Engineer: The target is a DUF2508 family protein from Bacillota.

Target sequence: MLVFGLSQPKNEKEIERKALLKALRQAEHEMDVALSYFHESTDPEIIDHAIYLMEAAKKKYSYFLKKARQENLFTS

Starting nanobody, numbered sequentially along the chain: QVQLQESGGGLVQAGGSLRLSCAASGSSFSSLLTDWDRQAPGKQRELVATIDSFGFTEYADSVKGRFTISRDNAKNTVYLQMNSLKPEDTAVYYCNALTRTPDDGLVSYWGQGTQVTVSS

Modelled complex:
């Protein structure tokens, strides 16, 4: 059975860490987008939409931070 | 860069209260996630409470309603108010801060711990 170039240390944790960092960057981008709506608009419905987007992005960011802590997906 | 210093531990009788402080120094004042963990002798370290930069908190079931985590950004300090203390709360309490590295990664810092002893 040829599974992977050699029986090198498994890199599953590094793959998970990179996916986590990508998810954090995505959530940060979503917060930036929501902030731009909030700052650029005077339309109450667009501002309300931006508030929901911001809260959702904050929850996503918080979730992935806690996941990183629980699974030790950080360098140090 | 970041140094964490716990304080506020000590000996207290059951039913009493203590407030732990975790003060951060250095350039990283915007911790993304700060936790209080505890470790009793012979037991695994366990998460007690967490607070993130947005103010979201979570607590271990064993401390809900008795402990409160809070943050003072002006002092760059996170607190753990511990009320209605029980002998089973006896442990070394550690704070941990998770922050961004310059290369957009994550790094964790631990304090040295502060002892809490609750006598019956």
């Amino acid at each position: 059975m040829l599974v992977f170039g050699l029986s090198q240390p498994k890199n599953e944790k590094e793959i998970e860490r990179k996916a986590l960092l990508k998810a954090l960057r995505q959530a940060e981008h979503e917060m930036d987008v929501a902030l731009s709506y909030f700052h650029e608009s005077t339309d109450p419905e667009i501002i309300d939409h931006a508030i929901y987007l911001m809260e959702a992005a904050k929850k996503k960011y918080s979730y992935f931070l806690k996941k990183a802590r629980q699974e030790n997906l950080f360098t140090s | 860069q970041v140094q964490l210093q716990e304080s506020g531990g000590g000996l207290v009788q059951a039913g009493g209260s203590l407030r732990l402080s975790c003060a951060a120094s250095g350039s990283s004042f915007s911790s993304l996630l700060t936790d209080w963990d505890r470790q009793a002798p012979g037991k695994q370290r366990e998460l007690v409470a967490t607070i993130d930069s947005f103010g979201f908190t979570e607590y271990a079931d064993s401390v809900k309603g008795r402990f409160t985590i809070s943050r003072d950004n002006a002092k760059n300090t996170v607190y753990l108010q511990m009320n209605s203390l029980k002998p089973e709360d006896t442990a070394v309490y550690y704070c941990n801060a998770l922050t961004r590295t310059p290369d957009d990664g994550l790094v964790s810092y631990w304090g040295q711990g502060t002892q809490v002893t609750v006598s019956s």

Analyst: Nothing here is measured in a lab; the structures and the effect of each mutation are computed predictions.

Engineer: The first trial makes F54L and D104S in the nanobody. What happens?

Analyst: Predicted binding is weaker. In the parent sequence, F54 in CDR2 rests against the target's M31, K58 and Y61, while D104 in CDR3 forms a salt bridge with target R25. The variant cannot be placed reliably, so its contacts are unknown, and the loss cannot be assigned to either mutation.

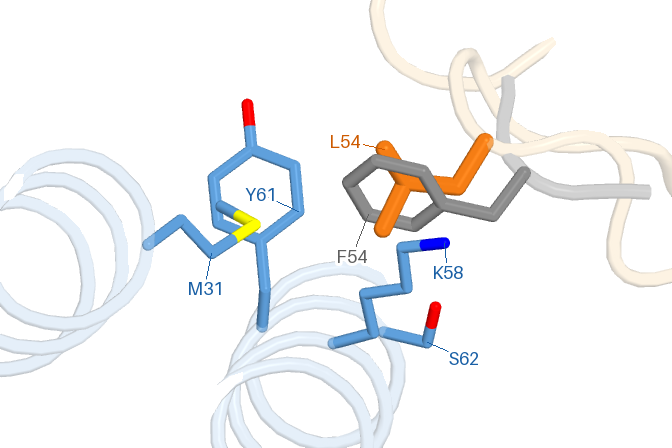
F54L near target M31, K58 and Y61, with the old side chain gray, the new one orange and target residues blue. The close-ups each come from a single predicted structure, whose polar contacts are dashed; the text follows the consensus of the predictions, so the two can differ.

Engineer: What about F54L alone?

Analyst: Predicted binding is about the same, and the parent sequence stays. Leucine loses target M31 but still lies against K58 and Y61, so a smaller hydrophobic side chain seems adequate in this background. That points to D104S, or the combination, as the earlier problem.

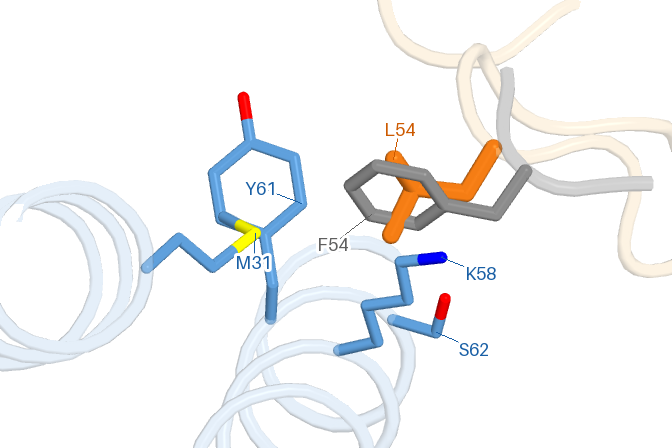
F54L beside target M31, K58, Y61 and S62.

Engineer: How does F54Y with L106G fare?

Analyst: It is a far poorer predicted binder, with no dependable pose. The parent's L106, in CDR3, nestles against target L21, L24 and F74 and hydrogen-bonds to T75 through its backbone. Glycine removes that hydrophobic side chain and loosens the loop. This is a plausible cause, though tyrosine's added hydroxyl at 54 could also matter.

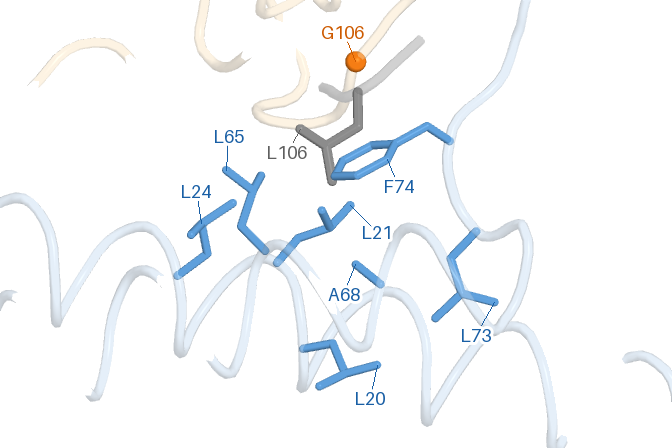
L106G among target residues including L21, L24 and F74.

Engineer: And D52N with S108K?

Analyst: Predicted binding is stronger, and this becomes the parent sequence. In CDR2, D52 hydrogen-bonds to target S62, while neutral N52 settles against Y61 and L65, where an amide may be easier to bury than a charge. In CDR3, K108 keeps contact with target F74, and its backbone hydrogen bond goes to T75 instead of S76. The binder's T50 and S53 also gain hydrogen bonds to target R69 and Y61, respectively. Neither mutation can be credited separately.

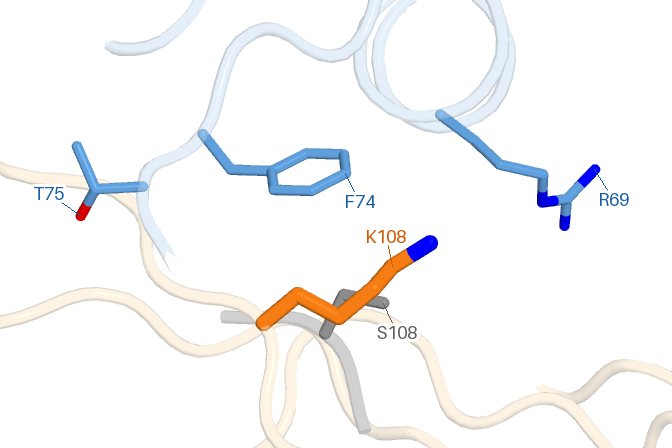
S108K near target R69, F74 and T75.

Engineer: What do L32T and G105I do to that sequence?

Analyst: They make predicted binding much weaker. L32 in CDR1 leans on target L65, and threonine touches both L65 and Y61. Binder position 105 goes from grazing target L21 to grazing T75. These contacts do not explain so large a drop. Polarity at 32 or a stiff, branched residue in CDR3 might be responsible.

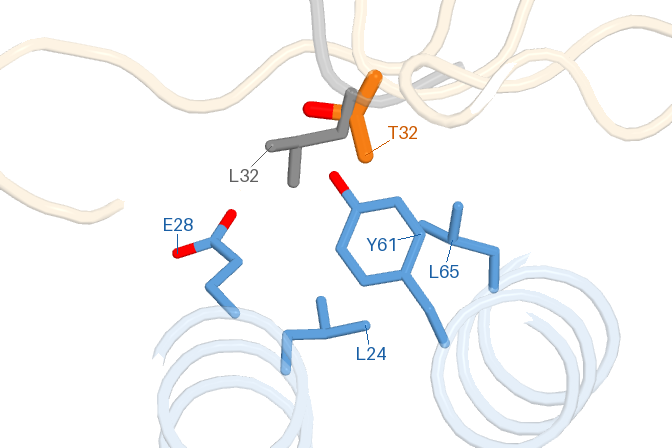
L32T with target L24, E28, Y61 and L65.

Engineer: The next trial pairs F54L with K108H. What is the result?

Analyst: A much poorer predicted binder. The parent's F54 now spans target E28, M31, A57, K58 and Y61, whereas leucine reaches only M31 and Y61. H108 stays on target F74 but lacks the backbone bond to T75, and the binder's L106 slips off F74. Thinner packing at both sites may add up.

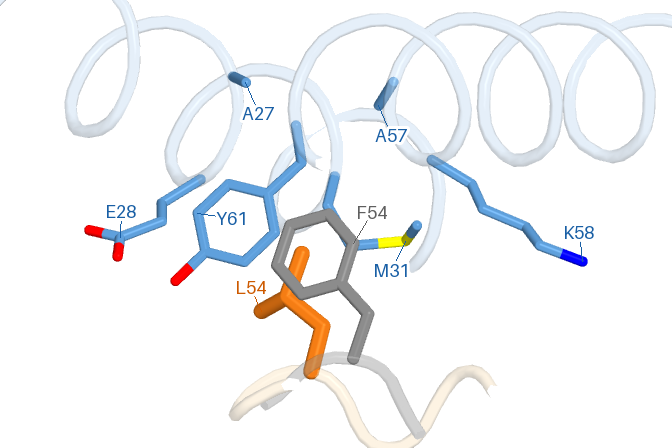
F54L against target E28, M31, A57, K58 and Y61.

Engineer: What comes of L33S and G105E?

Analyst: Predicted binding is stronger, so both enter the parent sequence. L33 lies against target L65, which serine only brushes. E105 replaces a glycine that skims target L21, and sits near the like-charged E14. Neither change obviously helps. Elsewhere, the binder's L47 and R100 gain contact with target R69 and L21, respectively, and L106 regains a backbone bond to T75, so the benefit may be indirect.

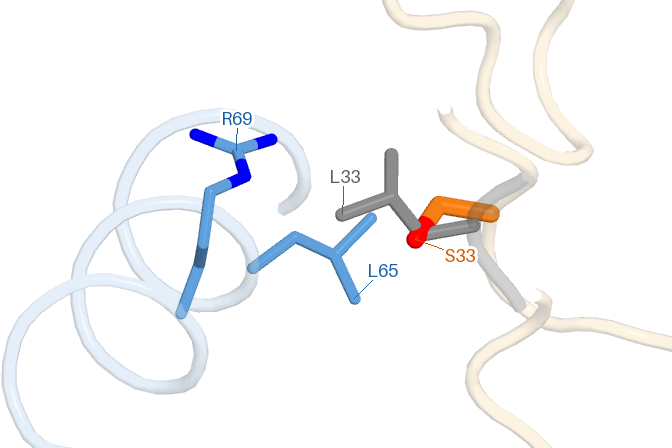
L33S beside target L65 and R69.

Engineer: How about F29D and S31I?

Analyst: Predicted binding is essentially unchanged, and neither is kept. These CDR1 positions make no lasting contact with the target before or after, which probably explains why they tolerate such different chemistry.

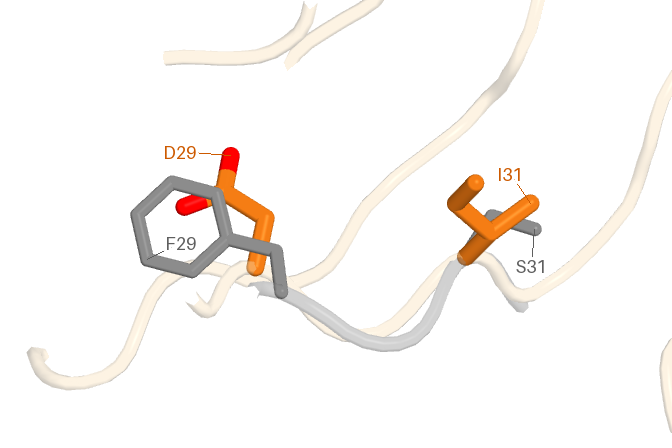
F29D and S31I, with no target residue close enough to draw.

Engineer: What happens with S33E and D104S?

Analyst: The pair gives a poorer predicted binder. E33 gains a salt bridge to target R69, while position 104 trades its salt bridge with target R25 for a hydrogen bond. CDR2 also loosens: N52 and S53 lose contacts with target Y61, and F54 loses E28. Those losses may outweigh the new charge pairing.

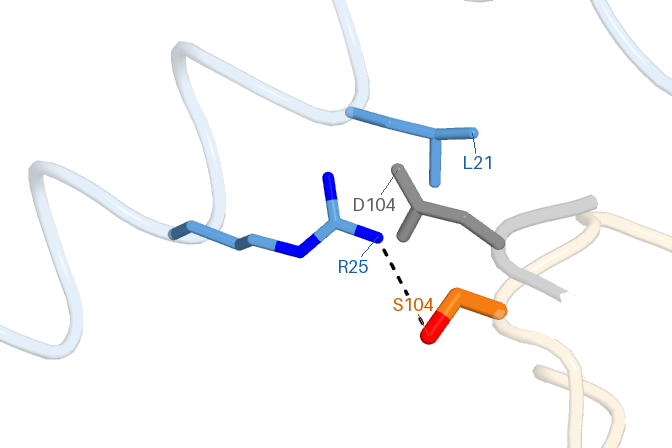
D104S near target L21 and R25.

Engineer: And S33E by itself?

Analyst: Predicted binding is again weaker, so the drop does not require D104S. The binder's E33 and E58 both pair with target R69, but its D35 loses that salt bridge, and N52 and F54 shed the same contacts as before. The added acid seems to compete for an arginine that already has a partner.

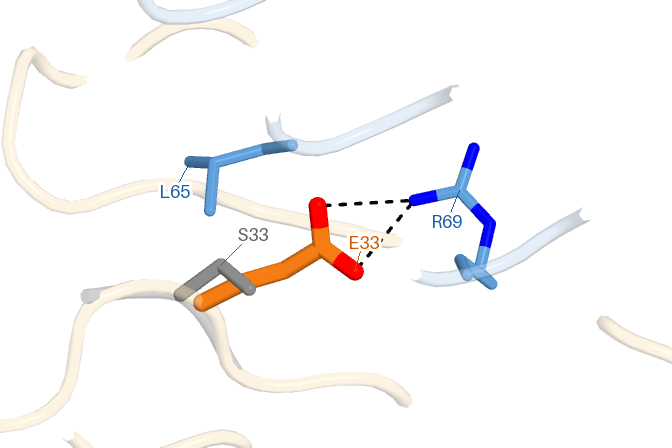
S33E beside target L65 and R69.

Engineer: What does D35I do?

Analyst: It makes a far poorer predicted binder. Isoleucine cannot form aspartate's salt bridge and hardly reaches target R69. With no other mutation and no other contact changing, this is good evidence that the charge pair matters in this parent sequence.

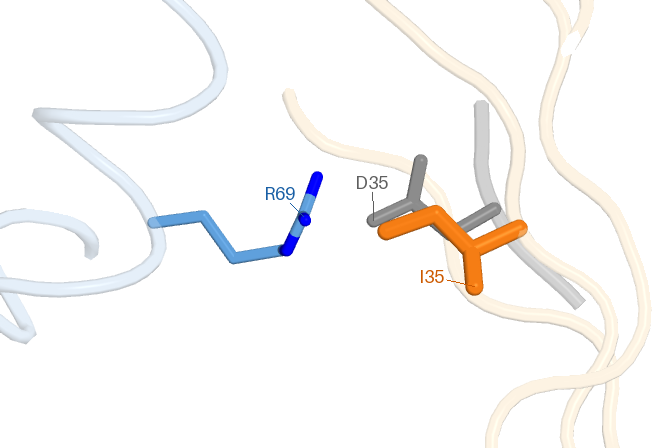
D35I next to target R69.

Engineer: Where do S33V and L106S lead?

Analyst: To much weaker predicted binding, without a trustworthy pose. The parent's S33 only grazes target L65, whereas L106 lies against R17, L21 and F74. A small polar serine would cover that patch poorly. This echoes L106G, although both trials include a second mutation.

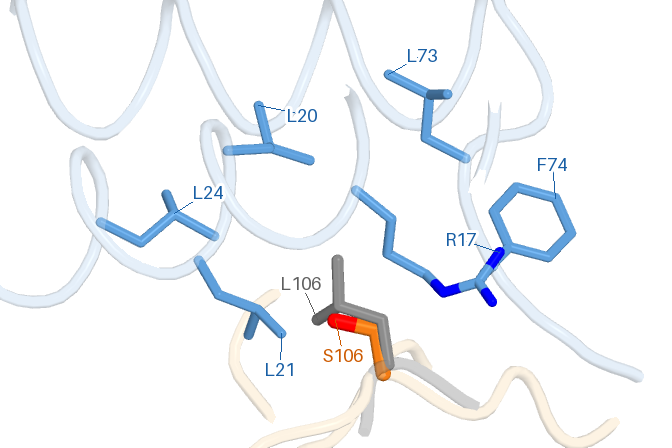
L106S laid onto the parent's pose, near target R17, L21 and F74.

Engineer: What about F56V?

Analyst: It is a better predicted binder and becomes the parent sequence. In CDR2, F56 rests on target S62, while valine rests on K58. The smaller side chain may fit more comfortably along the lysine's hydrocarbon stem, though the contact swap alone does not establish why.

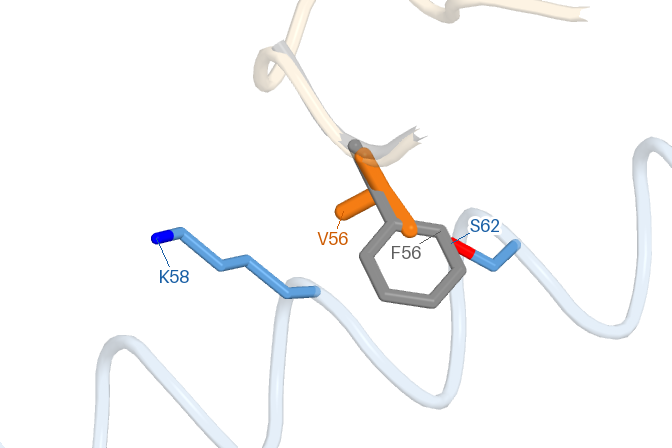
F56V with target K58 and S62.

Engineer: From there, how do F54L and V56I fare?

Analyst: Predicted binding is weaker. I56 touches target K58 just as valine does, but L54 keeps only K58 and Y61, giving up E28, M31 and A57. Leucine is tolerated in the starting design, where the ring covers less, so phenylalanine may matter more now. Extra bulk at 56 could contribute too.

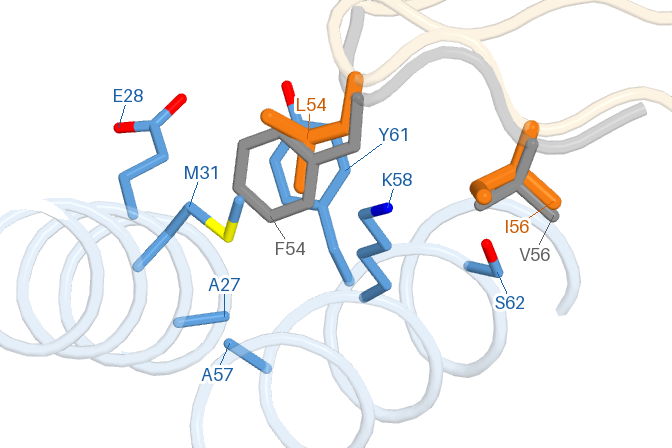
F54L and V56I near target E28, M31, A57, K58 and Y61.

Engineer: What is the effect of N52W?

Analyst: Much weaker predicted binding. N52 fits against target Y61 and L65 and, in this parent, hydrogen-bonds to S62. Tryptophan touches all of these and K58, but loses the hydrogen bond, and the neighboring F54 loses target A57. The large ring probably crowds a site suited to a compact polar group.

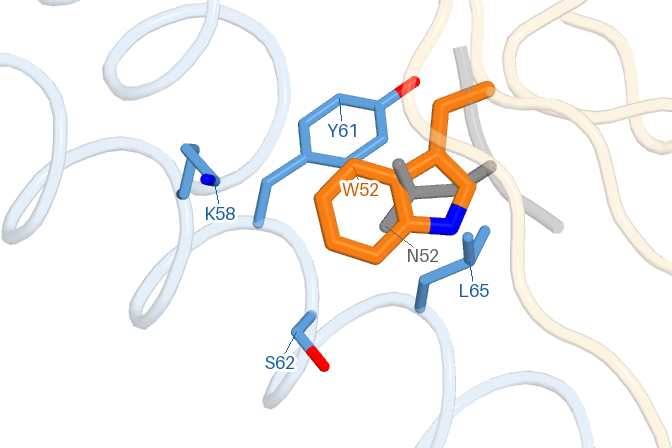
N52W among target K58, Y61, S62 and L65.

Engineer: And D35E together with L106T?

Analyst: That is a far poorer predicted binder. E35 preserves the salt bridge to target R69. T106 still meets target L21 and F74 but loses R17 and the backbone bonds to T75. The binder's L32 and R100 also come away from target L65 and L21, respectively. Position 106 looks the likelier cause, but a longer acid at 35 could also shift the fit.

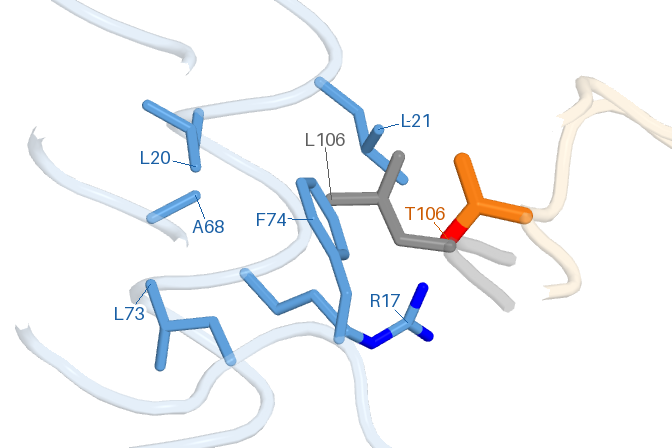
L106T near target R17, L21 and F74.

Engineer: What do V56T and R100K give?

Analyst: About the same predicted binding, so the parent sequence stands. Threonine is close to valine in shape, though it only skims target K58 and S62. In CDR3, K100 loses arginine's packing against target R25 but keeps the L21 contact and the salt bridge with E28. Either long, positive side chain appears to serve.

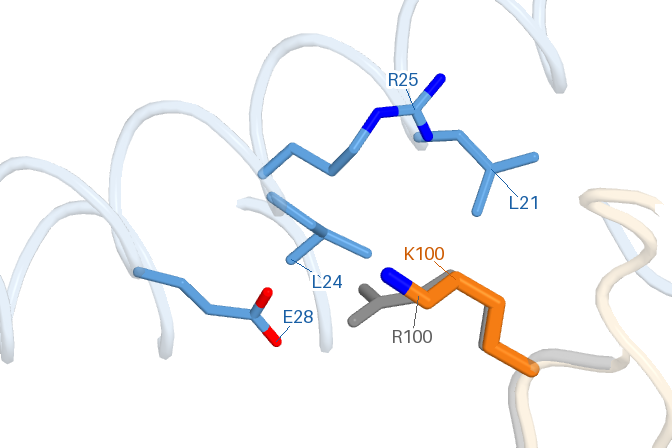
R100K with target L21, L24, R25 and E28.

Engineer: How does S33E fare alongside K108S?

Analyst: Predicted binding holds roughly level, and neither is carried forward. E33 again pairs with target R69 as the binder's D35 loses it. S108 gives up target F74 but hydrogen-bonds to T75 and S76, while the binder's L32 and L98 gain contact with F74 and R69, respectively. These gains may offset the earlier cost of S33E, although the parent now also carries V56.

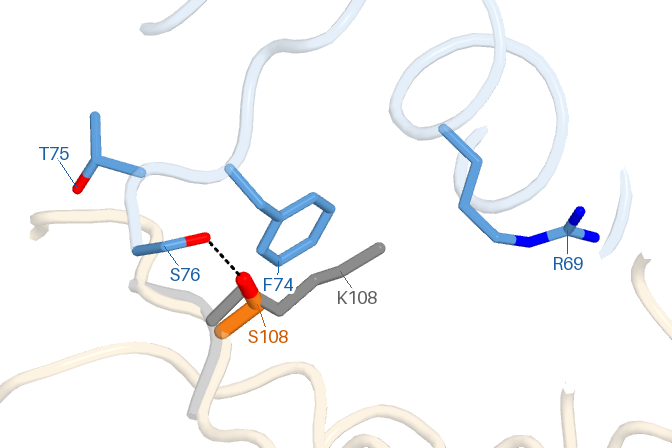
K108S beside target R69, F74, T75 and S76.

Engineer: What happens with L32I and F54D?

Analyst: Predicted binding is far weaker, and the variant's placement is too uncertain to read contacts. In the parent, L32 touches target L65, and F54 covers a largely nonpolar surface around M31 and Y61. Aspartate would remove that cover and bring a negative charge near target E28. That seems unfavorable, but L32I may share the blame.

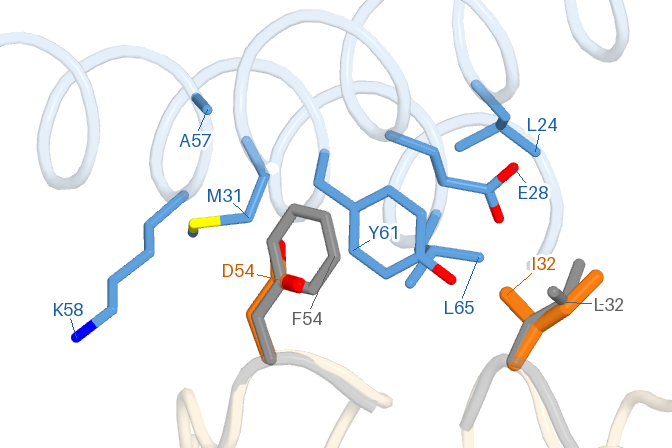
F54D and L32I laid onto the parent's pose, near target E28, M31, Y61 and L65.

Engineer: Which design is best overall?

Analyst: The one carrying L33S, D52N, F56V, G105E and S108K. It is a far better predicted binder than the start, with a confidently modelled interface.

Final sequence: QVQLQESGGGLVQAGGSLRLSCAASGSSFSSLSTDWDRQAPGKQRELVATINSFGVTEYADSVKGRFTISRDNAKNTVYLQMNSLKPEDTAVYYCNALTRTPDDELVKYWGQGTQVTVSS

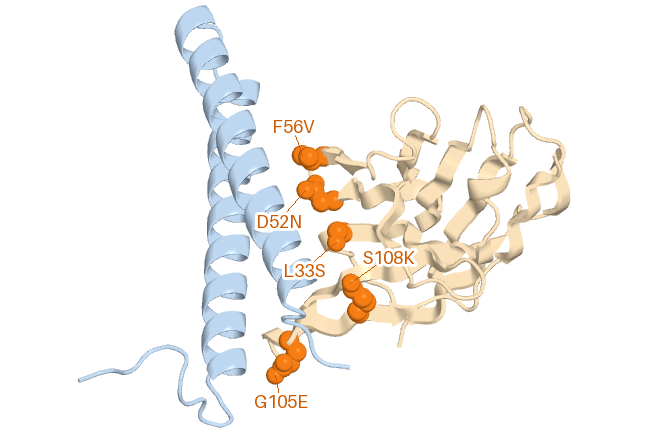
The final complex, with the target pale blue, the binder pale orange and side chains that differ from the start as orange spheres.

Engineer: So what does this target want from a binder?

Analyst: The predictions favor hydrophobic cover on two patches: binder F54 over target M31, A57, K58 and Y61, and binder L106 against R17, L21 and F74, with its backbone bonded to T75. Leucine at 54 is tolerated only in the starting background, and every replacement of L106 accompanies a large loss, though always with another mutation. The binder's L32 and L98 add packing on target L65 and F74.

Around these, the predictions favor well-placed charges, most clearly aspartate at binder position 35 for target R69. Arginine or lysine at 100 pairs with target E28, and in the final model the binder's E58, D104 and E105 meet K66, R25 and R17, respectively. Compact residues suit CDR2, with asparagine at 52 and valine or perhaps threonine at 56. N52 with K108, and S33 with E105, earn their gains only as pairs.

The predictions argue against great bulk at 52, a hydrophobic residue at 35 and an uncompensated acid at 33, and probably against a charge at 54 or a small or polar residue at 106. An added contact can leave predicted binding weaker when it displaces one already in place.